Mutating a minibinder against a dual specificity protein phosphatase

An arginine on one of the target's helices is the most distinctive residue of this site: the starting binder both rests side chains against it and hydrogen bonds to it through the backbone. The target is a dual specificity protein phosphatase from Characiphysae, and the binder is a helical miniprotein of 71 residues. All structures and binding changes here are computational predictions rather than observations.

Target sequence: MYSTTTTSPHHIPLRTVATNVKLLQQLRVTHILNAAEGDSYMHVNTGAEYYVDTGIIYHGVPANDMDYFNLSIYFEECADFIAQALAYKGDRGKVYVHCQKGYSRSATVVVAYLMLRHKLDVRAALATVREKREIGPNDGFLYQLCQLNDKLETEGKL

Starting binder: MRASEFFEKLERYVRAAGDPESRELFRQFIRAYAYLGSDDTEETREELKRLLKRLEDISGIELDIDEFFRQ

In silico complex, binder last:
């Protein structure tokens, strides 16, 4: 259902796209970020081993879609992965960022990337992603993005 | 009071109070604040002001409302 602004989005359910290697290769996806790594009902049970021999570079974080889950501890490592993916082979990389439902965890990670690497404040970053896709970070994630915004402002980075 | 200081004090208040109404007001406030860049109208600014006033009233935490509209 949801795909991030860093790839060409499609109307196929995000979990179905993430596990369909043929489709990912047809879309020329080079990197995949699983913001819901795990084996529960709210996770997508993949890993680096799932994409071995495919040419797709994988990163996963074990995030729960709960308002008390601290997703912010993963913001920098996910932003690094997205930035590396987009710079891959002379800026030809395509990164697919997903979670299970597609609009909370993965959306939050992409918004944080824009804030950390493109210096957008939280309002601008949310607006940018929202223009391209329906998103709905849970209320705890929205608060964590607001906390990131305040930190970046205090540090003079916005 | 700076916006960041207000967020922290308000979150602590809502956590300690534990009641559903305070949690809902805080959630509505965070959403209105965060999405203002997507939907910045007279109506959405007035809604944010109403939520801030309600949260000020229940928490006793005073703030400079103009600080929230400078970003």
């Amino acid at each position: 259902m949801y795909s991030t602004t860093t790839t060409s989005p499609h109307h196929i359910p995000l979990r179905t796209v993430a596990t369909n290697v043929k489709l990912l290769q047809q879309l020329r996806v080079t990197h995949i970020l699983n913001a819901a790594e795990g084996d529960s009902y709210m996770h997508v049970n993949t890993g680096a081993e799932y994409y071995v021999d495919t040419g797709i570079i994988y990163h996963g974080v074990p995030a729960n879609d709960m308002d008390y889950f601290n997703l912010s501890i993963y913001f920098e490592e996910c932003a690094d992965f997205i930035a590396q993916a987009l710079a891959y082979k002379g800026d030809r990389g395509k990164v697919y960022v997903h979670c299970q439902k597609g609009y909370s965890r993965s959306a939050t990670v992409v918004v944080a990337y824009l804030m950390l690497r493109h210096k957008l404040d939280v309002r601008a970053a949310l607006a940018t992603v929202r223009e391209k896709r329906e998103i709905g970070p849970n209320d705890g994630f929205l608060y964590q993005l607001c906390q990131l915004n305040d930190k970046l402002e205090t540090e003079g980075k916005l | 009071m700076r916006a960041s200081e207000f967020f922290e004090k308000l979150e602590r208040y809502v956590r300690a109070a534990g009641d559903p109404e305070s949690r809902e007001l805080f959630r509505q406030f965070i959403r209105a604040y965060a999405y203002l860049g997507s939907d910045d109208t007279e109506e959405t600014r007035e809604e944010l002001k109403r939520l801030l006033k309600r949260l000020e009233d229940i928490s006793g935490i005073e703030l400079d409302i103009d600080e929230f509209f400078r970003q």

The binder's second helix supplies most of the starting interface. Its Ile30, Tyr33 and Tyr35 cover a largely nonpolar patch formed by target Leu126, Leu142, Tyr143 and Cys146, while Arg27 and Arg31 pair with target Asp139. The first helix lies against target Tyr143, Cys146 and Asp150, and the fourth reaches that arginine, Arg123. Each mutant is made from the best design so far and compared with it.

With A34W, predicted affinity is far lower. Binder Ala34, in the second helix, only grazes target Val122, Arg123, Leu126, Leu142 and Cys146, and with tryptophan there the binder cannot be placed reliably. The space is probably too tight for an indole ring.

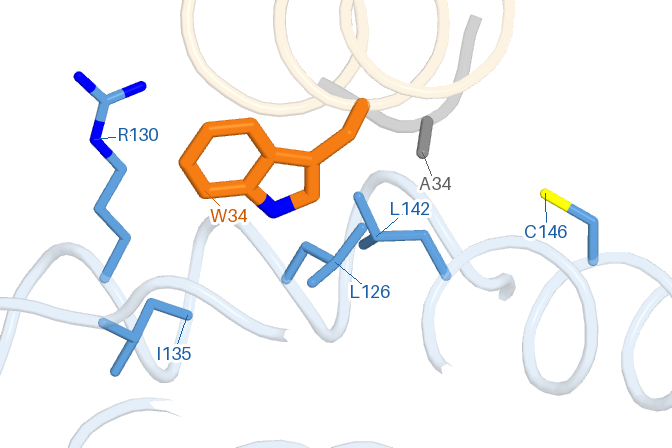
A34W near target Leu126, Leu142 and Cys146, with the old side chain gray, the new one orange and target residues blue. Only one of the repeated predictions is pictured each time, with dashes for its possible hydrogen bonds; the discussion ignores those that don't recur across predictions.

The predicted effect of E8V/R27H/Y33K is strongly negative. Beforehand, binder Glu8 skims target Tyr143, Arg27 forms a salt bridge with target Asp139, and Tyr33 lies against target Arg123 and Cys146. The mutant gives no dependable complex. Losing an ion pair and an aromatic surface could explain that, but the mutations cannot be judged separately.

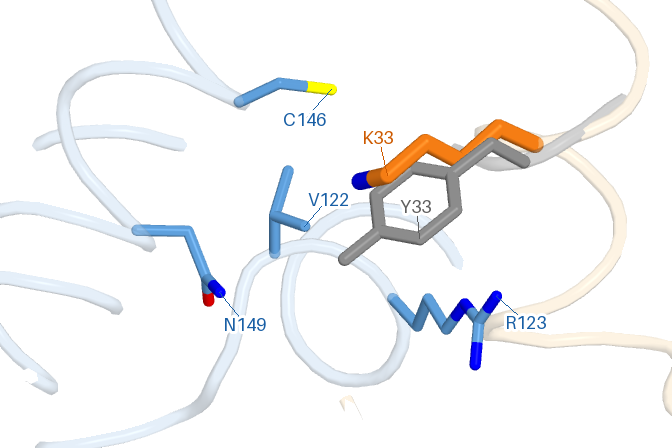
Y33K laid onto the earlier design's pose, beside target Val122, Arg123, Cys146 and Asn149.

R31Y makes the modelled interface deteriorate sharply. Binder Arg31 reaches from the second helix to the carboxylate of target Asp139, and without it no convincing binding mode emerges. Tyrosine cannot form a salt bridge, which suggests that the positive charge matters here.

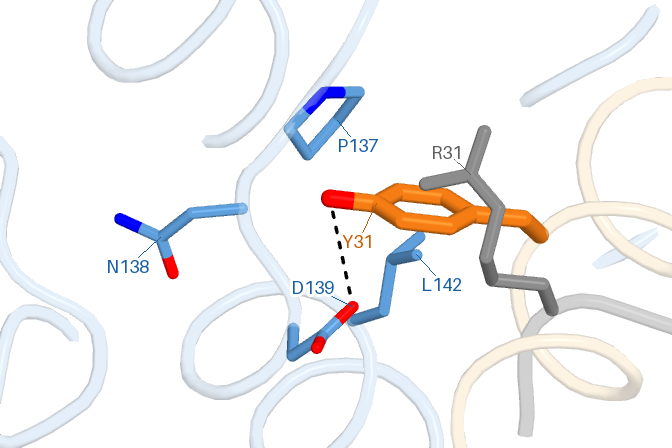
R31Y with target Pro137, Asp139 and Leu142.

For Y35F, predicted affinity is lower. Either ring sits against target Leu126, Arg130 and Leu142, and binder Arg31 even gains contact with Leu142. The tyrosine hydroxyl seems to contribute something, though the contacts do not show what.

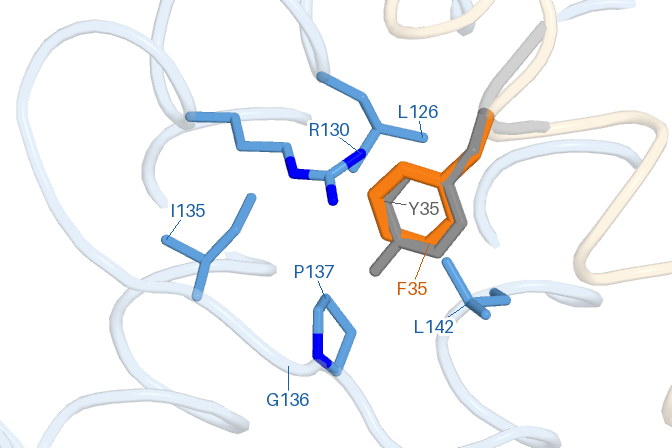
Y35F among target Leu126, Arg130, Ile135 and Leu142.

F68L, in the fourth helix, has a positive predicted effect and is carried forward. The backbone hydrogen bond to target Arg123 survives, as it needs no particular side chain, and binder Arg31 now leans on target Leu142. The smaller leucine may let the binder's helices settle a little differently, making the benefit indirect.

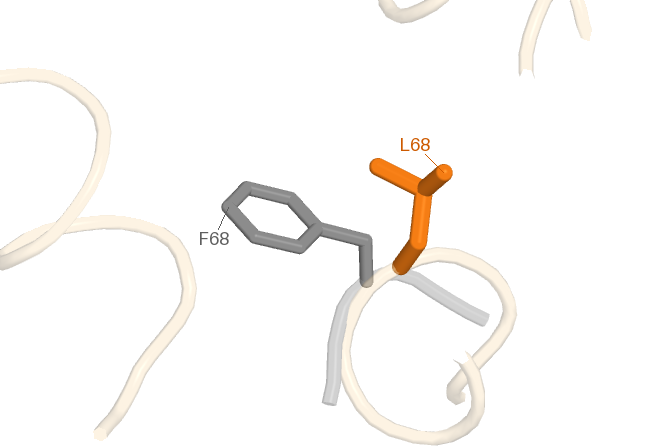
F68L, with no target residue close enough to be drawn.

With F26E, the modelled interface deteriorates severely. Binder Phe26, on the second helix, meets the ring of target Tyr143, whereas the glutamate mutant has no trustworthy placement. A charge is probably poorly tolerated in this nonpolar spot, either by the interface or by the binder's own fold.

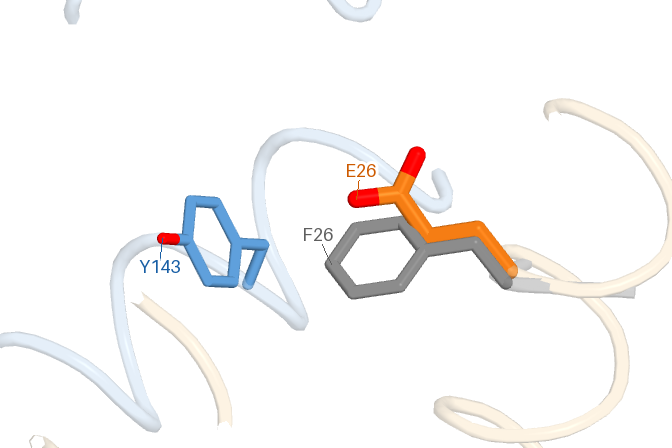
F26E superimposed on the earlier design's pose, next to target Tyr143.

Predicted affinity is higher for F7M/E11D/A16E, and all three first-helix mutations join Leu68 in the best design so far. Where binder Phe7 touched target Cys146, the flexible Met7 reaches both Cys146 and Tyr143. Binder Asp11 keeps the Tyr143 contact that Glu11 made, position 16 has no lasting contact either way, and Ser38 loses a hydrogen bond to target Arg130. Methionine's wider reach is a plausible cause, but it is never tested alone.

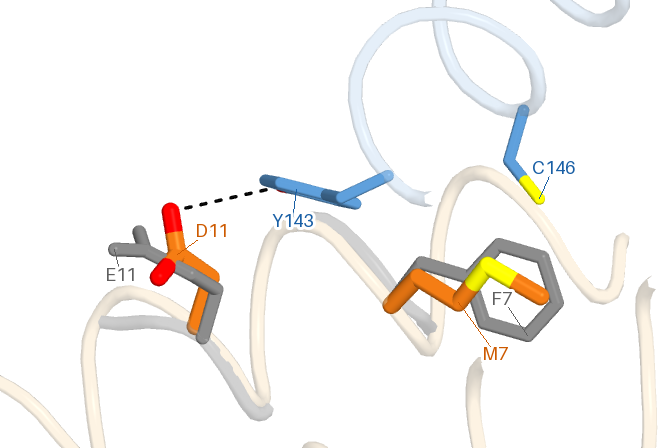
F7M and E11D beside target Tyr143 and Cys146.

Q71N leaves predicted affinity essentially unchanged and is not kept. The binder's terminal glutamine brushes target Asp121 and Glu153, while the shorter asparagine hydrogen bonds to target Arg123. At an exposed chain end, such a bond may do little more than replace one with water.

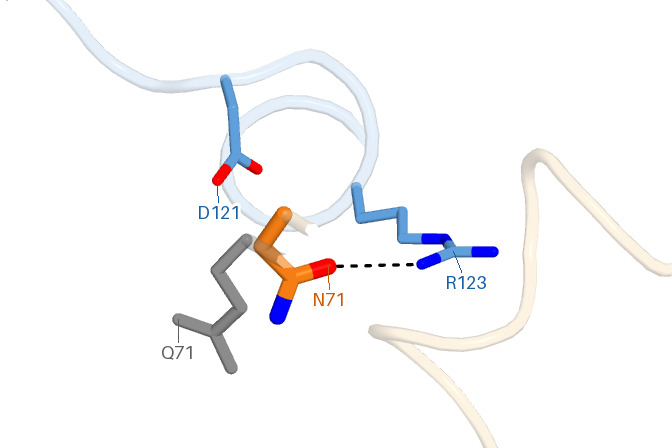
Q71N with target Asp121 and Arg123.

The predicted effect of L10I/A34L/L63I is very negative. Binder positions 10 and 63 have no persistent target contact before or after. Leu34 presses on target Val122, Leu126, Leu142 and Cys146, which alanine only grazed, but binder Leu36 comes off target Arg123, and Ser38 trades its packing against target Arg130 for a hydrogen bond. Given A34W, extra bulk may be wedging the second helix away, although the isoleucines could also disturb the fold.

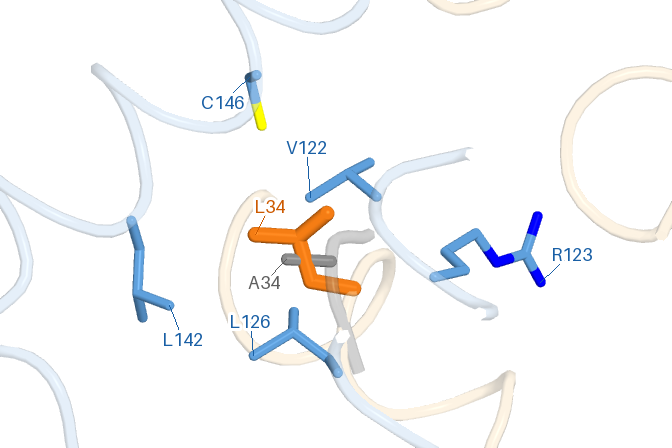
A34L surrounded by target Val122, Arg123, Leu126, Leu142 and Cys146.

E8P/Y35M/F69A gives much lower predicted affinity. Binder Met35 retains target Leu126 but gives up the tyrosine's contacts with Arg130 and Leu142. Position 8 now skims target Asp150 instead of Tyr143, and position 69 loses its light touch on target Arg123. The hydrogen bond from binder Ser4 to Asp150 also goes, as does Ser38's contact with target Ala127. The missing rings and a proline within the first helix could all contribute.

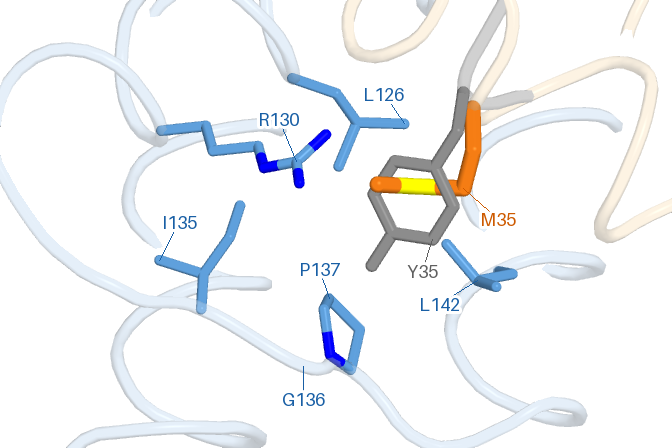
Y35M near target Leu126, Arg130 and Leu142.

The modelled interface deteriorates greatly with R27M/I30F/R70P. In the best design so far, binder Arg27 lies against target Asp139 and forms its salt bridge with target Asp67; methionine keeps only the Asp139 contact. Phe30 adds target Cys146 to the Leu142 and Tyr143 that isoleucine covered, while binder Met7 loses Cys146, perhaps crowded out. Position 70 still only grazes target Arg123, and binder Ser38 gains a hydrogen bond to target Arg130. Lost charge, added bulk and proline strain all remain possible causes.

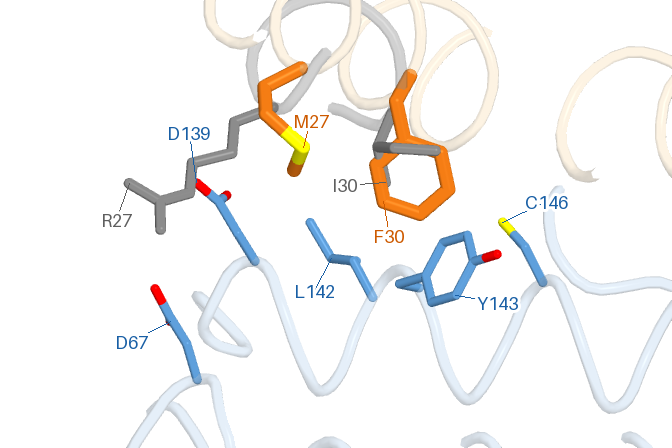
I30F and R27M with target Asp67, Asp139, Leu142, Tyr143 and Cys146.

For A34P/Y35I/F69G, the predicted effect is heavily negative. The original residues span target Arg123, Leu126, Arg130, Leu142 and Cys146, with binder Tyr35 making the firm contacts, and the mutant cannot be positioned with any certainty. Proline and glycine both tend to weaken helices, and isoleucine lacks the ring's reach, so fold and fit may suffer together.

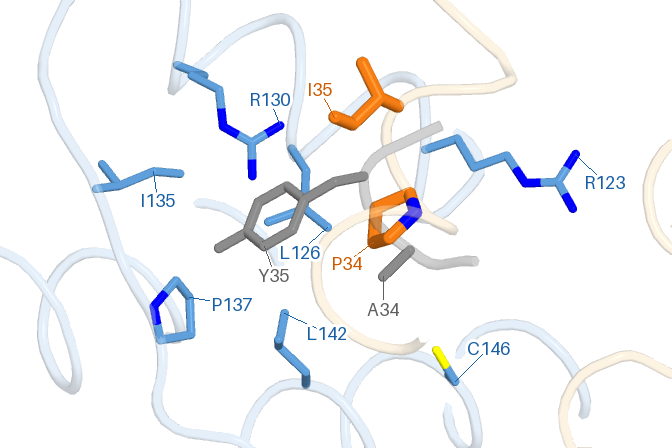
Y35I and A34P facing target Arg123, Leu126, Arg130 and Leu142.

With S4A, the modelled interface improves, and this becomes the best design so far. Binder Ser4, early in the first helix, both touches and hydrogen bonds to target Asp150; alanine keeps the contact without the bond. Its stronger preference for a helix may outweigh a polar interaction that competes with water.

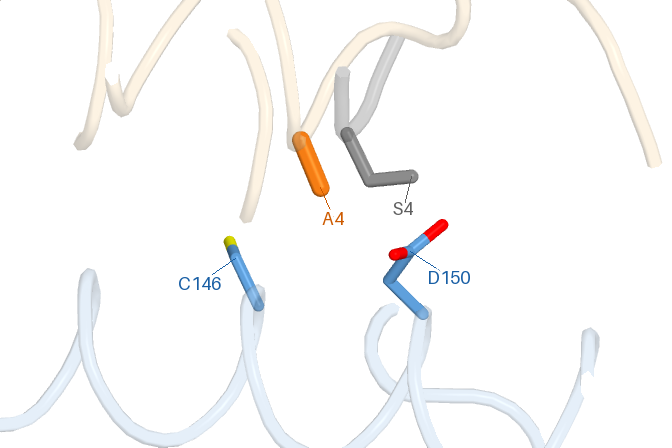
S4A beside target Cys146 and Asp150.

Predicted affinity is far lower with L36N. Binder Leu36, on the second helix, rests against target Arg123, which asparagine hardly reaches. Binder Met7 also loses target Tyr143, and Ser38 loses target Arg130. Arginine has a long nonpolar stem, and a leucine beside it probably helps seat the whole binder.

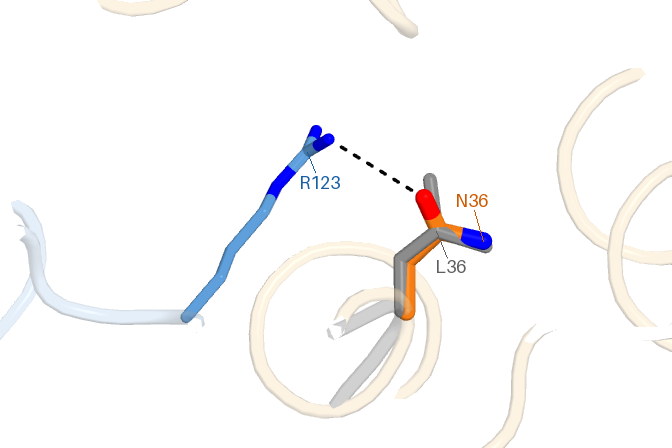
L36N next to target Arg123.

F26R/Y35V/S38F has a large negative predicted effect. By now binder Phe26 only brushes target Tyr143, while Tyr35 covers target Leu126, Arg130 and Leu142, and Ser38 fits against target Ala127 and Arg130. The mutant yields no credible complex. That agrees with the earlier changes at positions 26 and 35, so the part played by Phe38 is unknown.

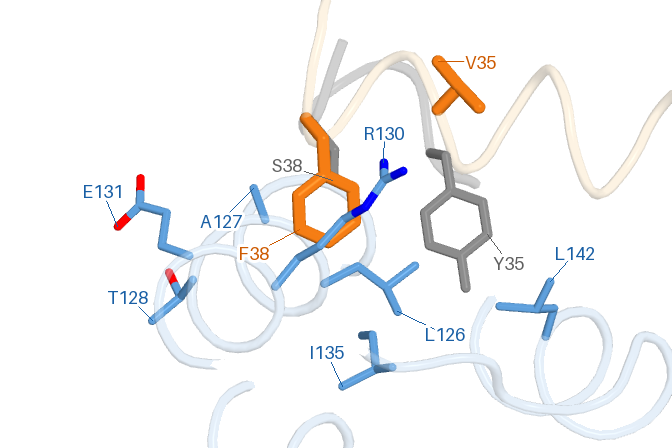
S38F and Y35V laid onto the earlier design's pose, near target Leu126, Ala127, Arg130 and Leu142.

With A34R, the modelled interface deteriorates drastically. Alanine's light contacts with target Arg123, Leu126, Leu142 and Cys146 give way to an uncertain placement of the whole binder. As with tryptophan, size is the likely problem, here compounded by a charge facing nonpolar residues.

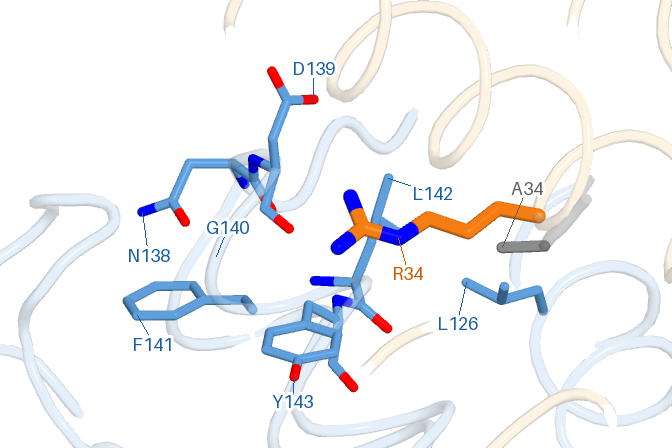
A34R superimposed on the earlier design's pose, with target Leu126, Asp139, Leu142 and Tyr143.

The predicted effect of F69L is about neutral, so Phe69 stays. Both side chains merely skim target Arg123 from the fourth helix. Binder Arg70 gains a backbone hydrogen bond to that arginine, with no evident benefit.

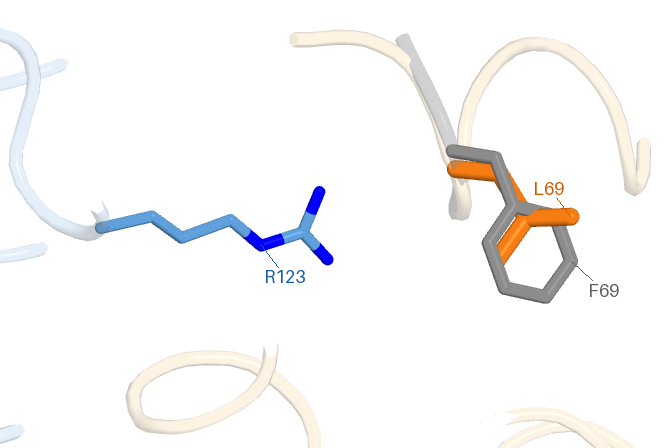
F69L beside target Arg123.

The best design overall is S4A/F7M/E11D/A16E/F68L. Its predicted affinity is far higher than that of the starting binder, and its interface is modelled with confidence. The second helix keeps its original sequence, while at the chain ends binder Arg2 forms a salt bridge with target Asp150 and Gln71 rests on target Asp121.

Final binder: MRAAEFMEKLDRYVREAGDPESRELFRQFIRAYAYLGSDDTEETREELKRLLKRLEDISGIELDIDELFRQ

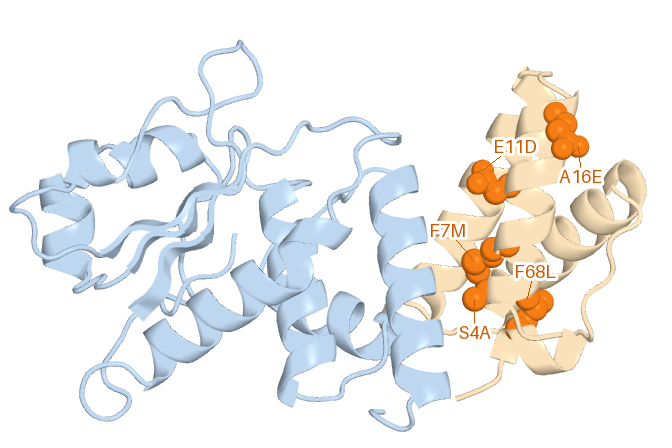
The whole final complex, with the target pale blue, the binder pale orange and the side chains that differ from the start as orange spheres.

Against this target, the predictions favor a helix seated closely over Leu126, Leu142, Tyr143 and Cys146. On the binder, the clearest preferences are a small alanine at 34, tyrosine at 35, a nonpolar leucine at 36 against target Arg123, a positive arginine at 31 facing target Asp139, and a hydrophobic residue at 26. Arg27, Ile30, Tyr33 and Ser38 complete that face and look worth keeping, though they are only changed in combination. Around it, the predictions favor alanine at 4, leucine at 68, and Met7 together with Asp11 and Glu16, while conservative changes at 69 and 71 make little difference. They disfavor bulk at 34, charge at 26, a short polar residue at 36 and, less certainly, prolines within helices. An added contact or hydrogen bond does not by itself raise predicted affinity, particularly when existing packing is lost in exchange.